Reading an antibody interface on an allene oxide cyclase barrel-like protein

The surface covered by the binder combines stretches of strand, part of a helix and neighboring loops. It belongs to an allene oxide cyclase barrel-like domain-containing protein from Actinomycetes, and the binder is an antibody Fv. All structures here are modeled complexes, and all binding outcomes are predictions drawn from them rather than measurements.

Target sequence, possibly one domain of the protein: MLELRMIEKTTKIHMNMEVDPRHVPVGWVALYFDDLYDESGTELIGKAYGVNHAIGERKSDGHMIQYVTEQFHLEDGSLCAEGPMDRQAVIAQEWVQIPVKGTAGIYLGMSGLWSWRLIDLTDPLIPLVSNIKLGP

Starting design: VH: QVQLQESGPGLVKPSETLSLTCAVSGYSISSDNKWGWIRQPPGKGLEWIGSISYSGSTYYNPSLKSRVTISVDTSKNQFSLKLSSVTAADTAVYYCAGLASLRHAFFNWGQGTLVTVSS VL: QSVLTQPPSVSAAPGQKVTISCSGSSSKIGDLEISWYQQLPGTAPKKLIYDNSRRASGIPDRFSGSKSGTSATLGITGLQTGDEADYYCGTEDDKGLWVFGGGTKLEIK

Numbering runs sequentially along each chain, not by an antibody scheme. Binder residues are marked VH or VL, and unmarked residues are the target's. Each variant is built on and compared with the baseline, the best design so far. The first baseline is the starting design, which cannot be placed reliably on the target.

Should the variant with VH p.Lys34Arg, p.Tyr59His and p.Leu102Phe be considered a downgrade from the baseline? No, it is a large predicted upgrade and becomes the baseline. The binder now takes a defined position, with VH Phe102 in CDR-H3 lying against Pro21, Ile91 and Leu121. Neither VH Arg34 nor VH His59 keeps a steady contact. An aromatic ring filling a hydrophobic patch is a plausible explanation, although this variant cannot separate the three replacements.

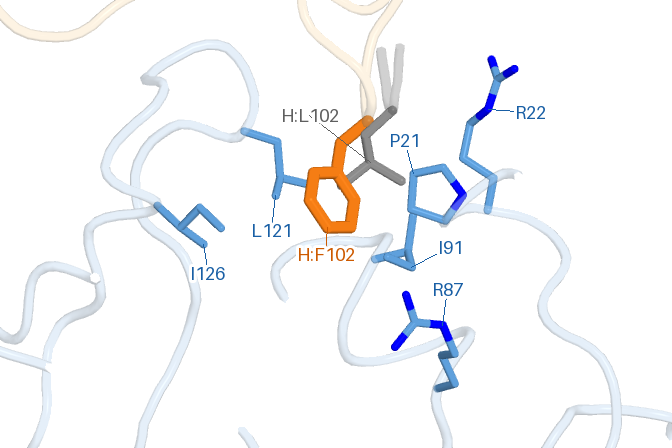
VH p.Leu102Phe is shown near Pro21, Ile91 and Leu121, with the old side chain gray, the new one orange and target residues blue. Throughout, dashed lines are the polar contacts of just the one model drawn; the text follows the consensus of the predictions, so the two can differ.

Is it correct to say that VH p.Ala100Ile with p.Phe107Tyr outperforms the baseline? No, it is predicted to underperform badly and is dropped. In the baseline, VH Ala100 rests on Thr122, and VH Phe107 on Thr122 and Pro124. The variant has no dependable binding position, suggesting that this spot lacks room for a branched side chain, an added hydroxyl or both.

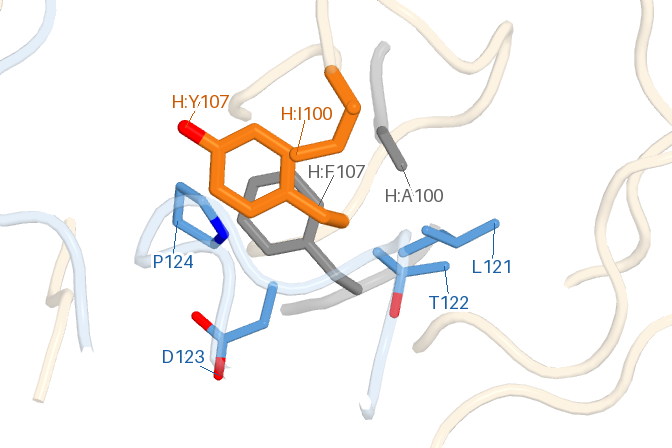
VH p.Ala100Ile and p.Phe107Tyr are shown near Thr122 and Pro124.

In the model, do VH p.Arg103Met and p.Ala105Val tighten or loosen the complex? They tighten it, and both are kept. VH Arg103 hydrogen bonds to Gln93 and the Ile91 backbone and touches Leu121 and Thr122, whereas methionine lies against Arg22 and Leu121. VH Val105 sits on Thr122, which alanine only grazes. Elsewhere, contacts with Met15, Glu18 and Leu125 appear, while some Pro21 packing and the VL Lys47 salt bridge to Asp120 disappear. Better nonpolar fit and less positive charge near Arg22 may outweigh the lost bonds.

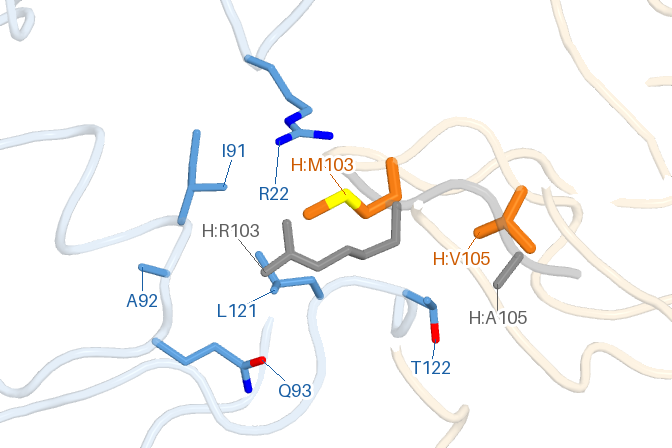
VH p.Arg103Met and p.Ala105Val are shown with Arg22, Leu121 and Thr122.

Might VH p.His59Tyr and p.Ser101Phe make this a weaker binder? It is predicted to be stronger, in fact, and both carry forward. The restored VH Tyr59 hydrogen bonds to Glu18, where histidine has no lasting contact, and VH Ser57 joins it. VH Phe101 covers Met15 and Pro21, while serine merely brushes Pro21. Either could help, since one offers a hydroxyl to a carboxylate and the other buries nonpolar surface.

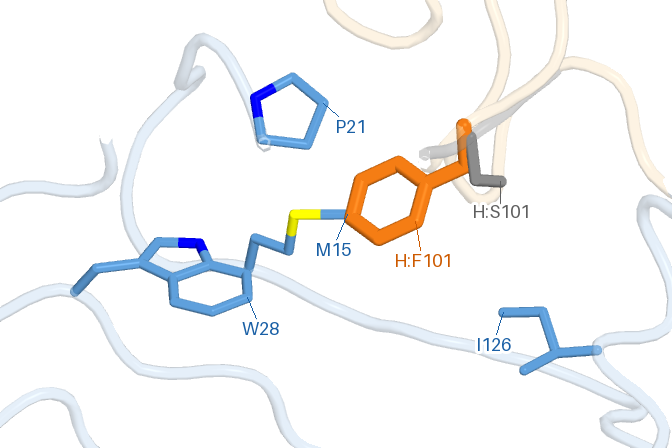
VH p.Ser101Phe is shown with Met15, Pro21, Trp28 and Ile126.

What is the expected outcome of VH p.Tyr27Pro with p.Tyr54Ile? Binding is likely comparable, and the baseline stays. VH Pro27 retains tyrosine's contact with Leu125 but loses its packing and backbone hydrogen bond at Pro124. VH Ile54 gives up tyrosine's contacts with Met15 and Glu18. New contacts elsewhere, including a backbone hydrogen bond between VH Ser31 and Ile13, may compensate.

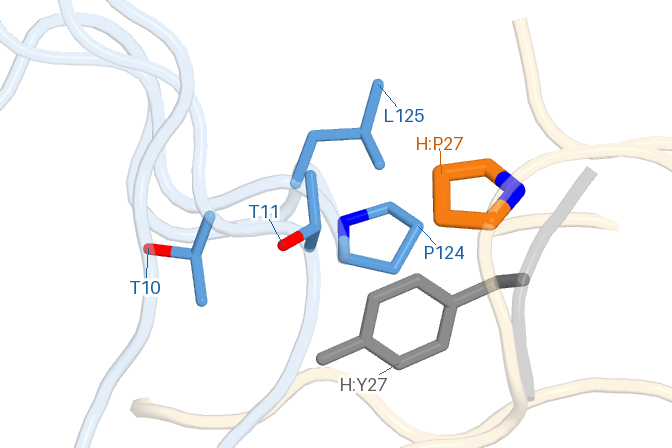
VH p.Tyr27Pro is shown near Pro124 and Leu125.

Would VH p.Asp32His and p.Met103Trp with VL p.Glu33Asp help or hurt the interaction? They hurt it in the prediction and are not kept. VH His32 preserves aspartate's Ile13 contact and adds Ile126 and a hydrogen bond to the Pro124 backbone. VH Trp103 touches the same residues as methionine, and VL Asp33 maintains the salt bridge to Arg22. The bond from VH Tyr59 to Glu18 is lost, but the contacts do not clearly explain the decline.

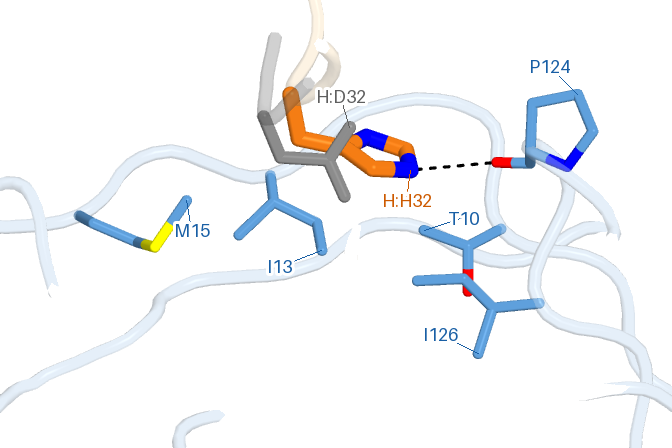
VH p.Asp32His is shown with Ile13, Pro124 and Ile126.

Should VL p.Tyr50Val, p.Arg54Tyr and p.Ser57Thr together count as a downgrade? Yes, a predicted downgrade, so the baseline stands. VL Val50 still meets Thr122, and VL Thr57 turns a glancing contact with Asp120 into a hydrogen bond. VL Tyr54 keeps the Gln93 bond and engages Leu121 and Thr122, but lacks arginine's bond to the Ile91 backbone. That loss, or the lost CDR-H3 contacts with Arg22 and Thr122, may cost more than the additions repay.

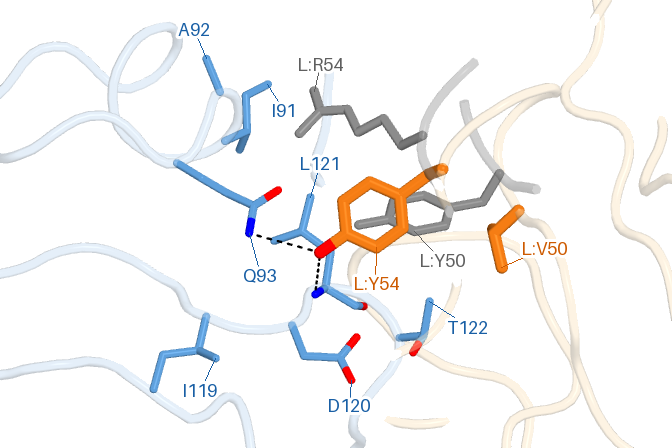
VL p.Arg54Tyr and p.Tyr50Val are shown with Ile91, Gln93, Leu121 and Thr122.

Is it correct to say that VH p.Ser57Leu outperforms the baseline? No, predicted performance is on par, and serine stays. Leucine leans on Glu18 instead of hydrogen bonding to it, and VH Tyr59 also loses its bond there. These bonds seem dispensable, perhaps because water competes for the carboxylate or the new packing makes up for them.

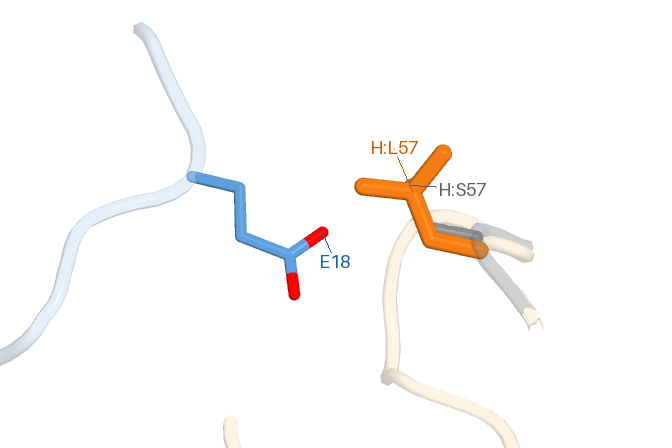
VH p.Ser57Leu is shown beside Glu18.

In the model, does VH p.Met103Phe with VL p.Arg54Ile tighten or loosen the complex? It loosens it greatly, and the pair is discarded. VH Phe103 meets Arg22 and Leu121 just as methionine does. VL Ile54, however, leaves the interface, forfeiting arginine's hydrogen bonds to Gln93 and the Ile91 backbone. The VL Asp51 salt bridge to Arg22 and some CDR-H3 packing also go. Losing the long hydrogen bond donor probably matters, though the rigid ring may disturb its neighbors too.

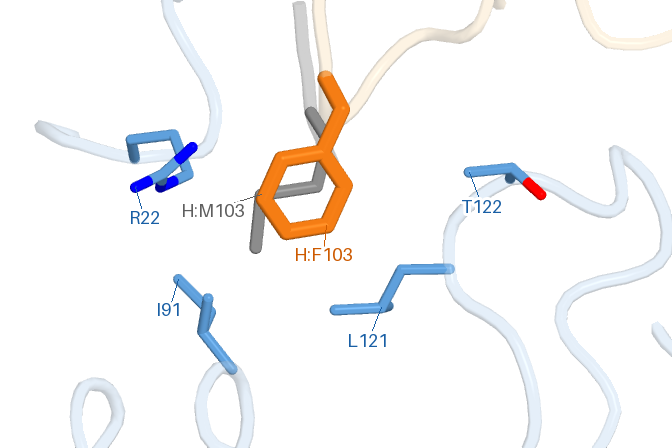
VH p.Met103Phe is shown with Arg22, Ile91, Leu121 and Thr122.

Could VH p.Ser31Asn with VL p.Gly30Asp make the binder weaker? No, it is predicted to be stronger and becomes the baseline. VH Ser31 hydrogen bonds to the Ile13 backbone; asparagine bonds to the backbone at both Thr11 and Ile13 and nestles against Lys12 and Ile13. Next door, VH Asp32 gains bonds to the Ile13 and Met15 backbone and touches His14. An amide can both donate and accept hydrogen bonds, which may help fasten CDR-H1 along this strand. VL position 30 has no steady contact either way, and its share is unknown.

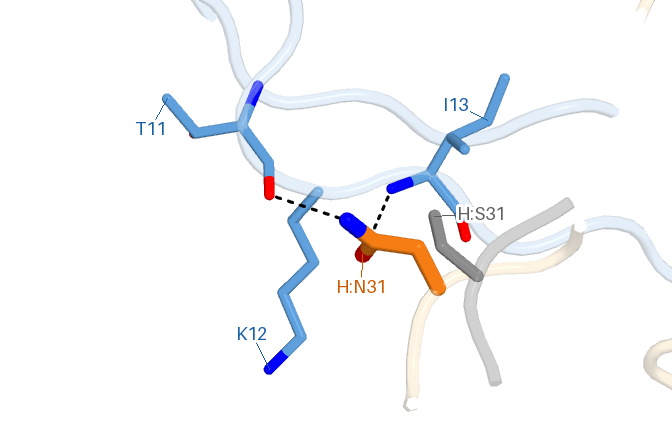
VH p.Ser31Asn is shown alongside Thr11, Lys12 and Ile13.

What outcome is expected from VH p.Tyr59Gln and p.Val105Glu? Binding is likely much impaired, and neither is retained. VH Gln59 lacks tyrosine's bond to Glu18, while VH Glu105 lies on Thr122 as valine does. The bonds from VH Asp32 to Ile13 and VH His104 to Asp20 also vanish. Because the VH Leu57 variant tolerates losing the same Glu18 bond, partial burial of glutamate's charge is the likelier cause, though it is not tested alone.

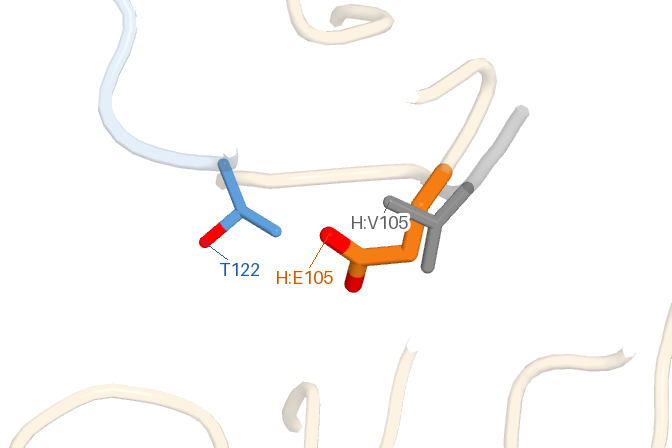
VH p.Val105Glu is shown beside Thr122.

Would VH p.Asn31Ser and p.Ala100Gly with VL p.Leu97Val help or hurt? They are predicted to hurt severely and are set aside. Of asparagine's contacts, VH Ser31 keeps only the Ile13 backbone bond, and VH Asp32 loses its bonds to the strand's backbone. VH Gly100 lacks the methyl group that touches Thr122 and may make CDR-H3 more flexible. VL position 97 has no steady contact before or after.

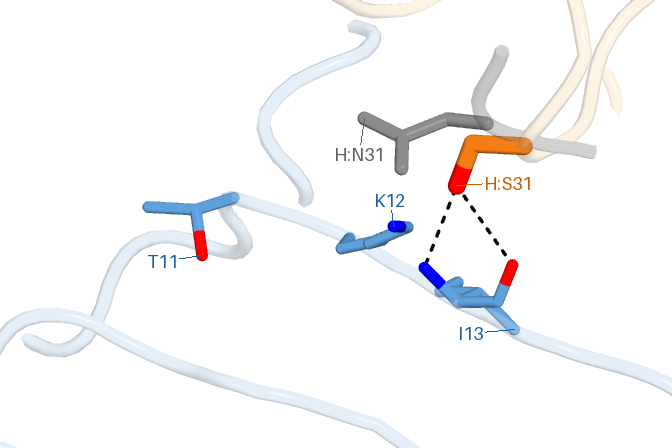
VH p.Asn31Ser is shown with Thr11, Lys12 and Ile13.

Should VH p.Asn31Ser with VL p.Leu97Val, leaving VH Ala100 in place, be considered a downgrade? Yes, the model makes it a downgrade, and the baseline is unchanged. CDR-H1 sheds the same strand contacts, which probably accounts for the drop, as VL Val97 again has no steady partner on the target. The preceding variant differs only by VH p.Ala100Gly and falls further, suggesting that alanine's methyl group matters in its own right.

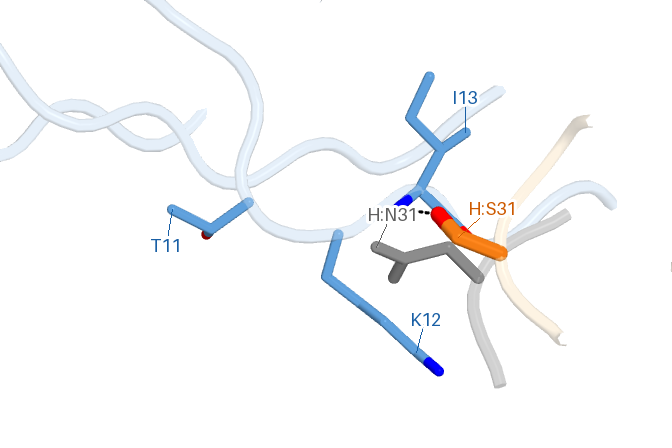
VH p.Asn31Ser in this variant is shown near Thr11, Lys12 and Ile13.

Is it correct that VH p.Asp32Leu and p.Met103Trp with VL p.Arg54His outperform the baseline? No, they are predicted to underperform by a wide margin and are dropped. VH Leu32 touches Ile13 and Met15 but has none of aspartate's hydrogen bonds to Ile13, His14 and Met15. VL His54 loses arginine's hold on the Ile91 backbone and Leu121. VH Trp103 adds Arg22 to methionine's Leu121 contact, while VH Phe101 and VH Phe102 shift partners. Lost polar anchors and crowding in CDR-H3 could both contribute.

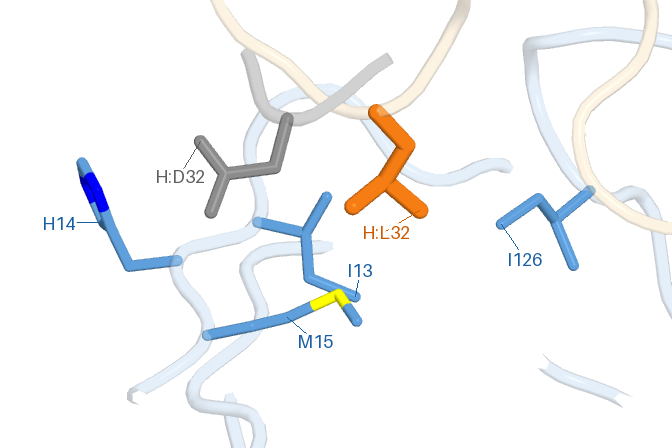
VH p.Asp32Leu is shown with Ile13, His14, Met15 and Ile126.

In the model, does VH p.Phe102Gly tighten or loosen the complex? It loosens it drastically, so phenylalanine stays. The baseline ring sits among Ile91, Leu118, Leu121 and Ile126, and with glycine the binder can no longer be placed reliably. This lone replacement isolates the position and supports the view that the ring is a hydrophobic anchor.

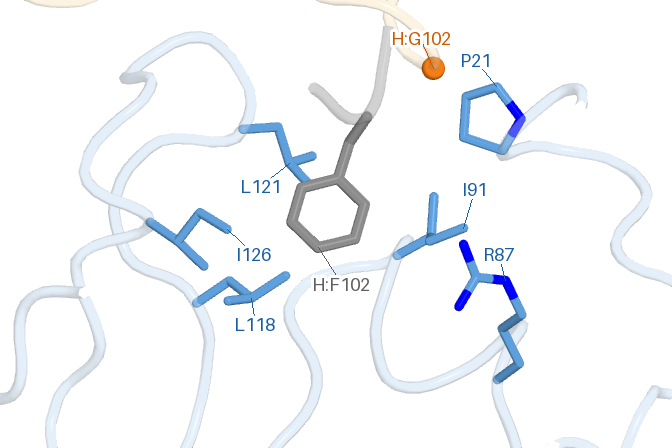
VH p.Phe102Gly, laid onto the baseline's pose, is shown with Ile91, Leu118, Leu121 and Ile126.

Might VL p.Glu92Val make this a weaker binder? It is actually predicted to be stronger, and valine is kept. Neither residue at this CDR-L3 position steadily touches the target. Elsewhere, VH Arg34 gains a hydrogen bond to the Val19 backbone and VH Tyr59 settles against Glu18. The effect appears indirect; removing a negative charge might free the arginine, but the contacts do not establish this.

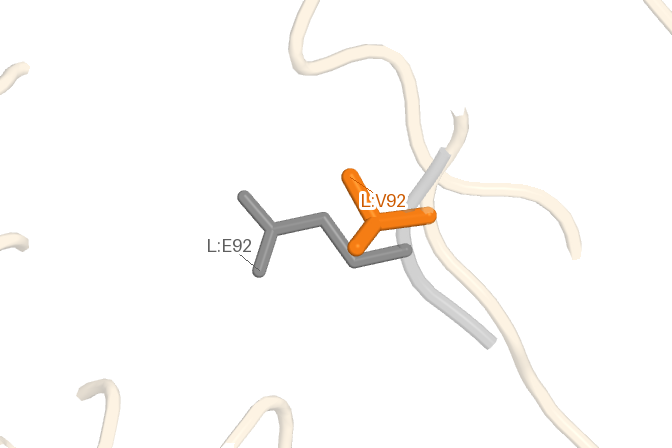
VL p.Glu92Val is shown with no target residue near enough to draw.

What is the expected outcome of VH p.Asn31Ser with p.His104Phe? Binding is likely impaired, and the baseline holds. VH Phe104 keeps histidine's contacts with Pro21 and Arg22 but cannot hydrogen bond to Asp20. VH Ser31 only skims Lys12 and Ile13, and VH Asp32 again loses its strand bonds. Since the other variants that restore this serine also decline, the phenylalanine's own effect is uncertain.

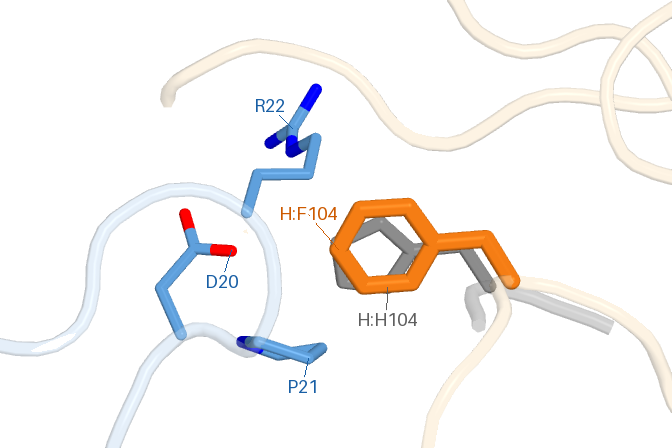
VH p.His104Phe is shown with Asp20, Pro21 and Arg22.

The best design overall carries VH p.Ser31Asn, p.Lys34Arg, p.Ser101Phe, p.Leu102Phe, p.Arg103Met and p.Ala105Val, with VL p.Gly30Asp and p.Glu92Val. It is predicted to bind far better than the start, through a confidently modeled interface.

Final design: VH: QVQLQESGPGLVKPSETLSLTCAVSGYSISNDNRWGWIRQPPGKGLEWIGSISYSGSTYYNPSLKSRVTISVDTSKNQFSLKLSSVTAADTAVYYCAGLAFFMHVFFNWGQGTLVTVSS VL: QSVLTQPPSVSAAPGQKVTISCSGSSSKIDDLEISWYQQLPGTAPKKLIYDNSRRASGIPDRFSGSKSGTSATLGITGLQTGDEADYYCGTVDDKGLWVFGGGTKLEIK

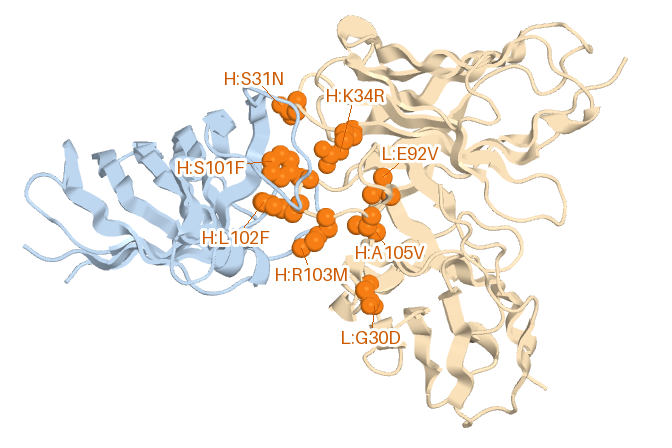
The whole final complex is shown with the target pale blue, the binder pale orange and side chains that differ from the start as orange spheres.

Against this target, the predictions favor a hydrophobic CDR-H3 flanked by hydrogen bonds to the target's backbone. The clearest preference is VH Phe102 among Ile91, Leu118, Leu121 and Ile126. Evidence from combined replacements supports an aromatic VH Phe101 over Met15, a flexible VH Met103 on Leu121, and compact nonpolar VH Ala100 and VH Val105 beside VH Phe107 at Thr122. Around that core, the models favor short polar VH Asn31 and VH Asp32 along the strand from Thr11 to Met15, and the long donor VL Arg54 at the Ile91 backbone. They also prefer valine to glutamate at VL position 92, away from direct contact. The CDR-H2 contacts around Glu18 appear more forgiving.

The predictions argue most directly against removing the ring at VH position 102. They also disfavor variants with glycine or isoleucine at VH 100, aromatic bulk at VH 103, a negative charge at VH 105, or replacements that break the backbone bonds made by VH Asn31, VH Asp32 and VL Arg54.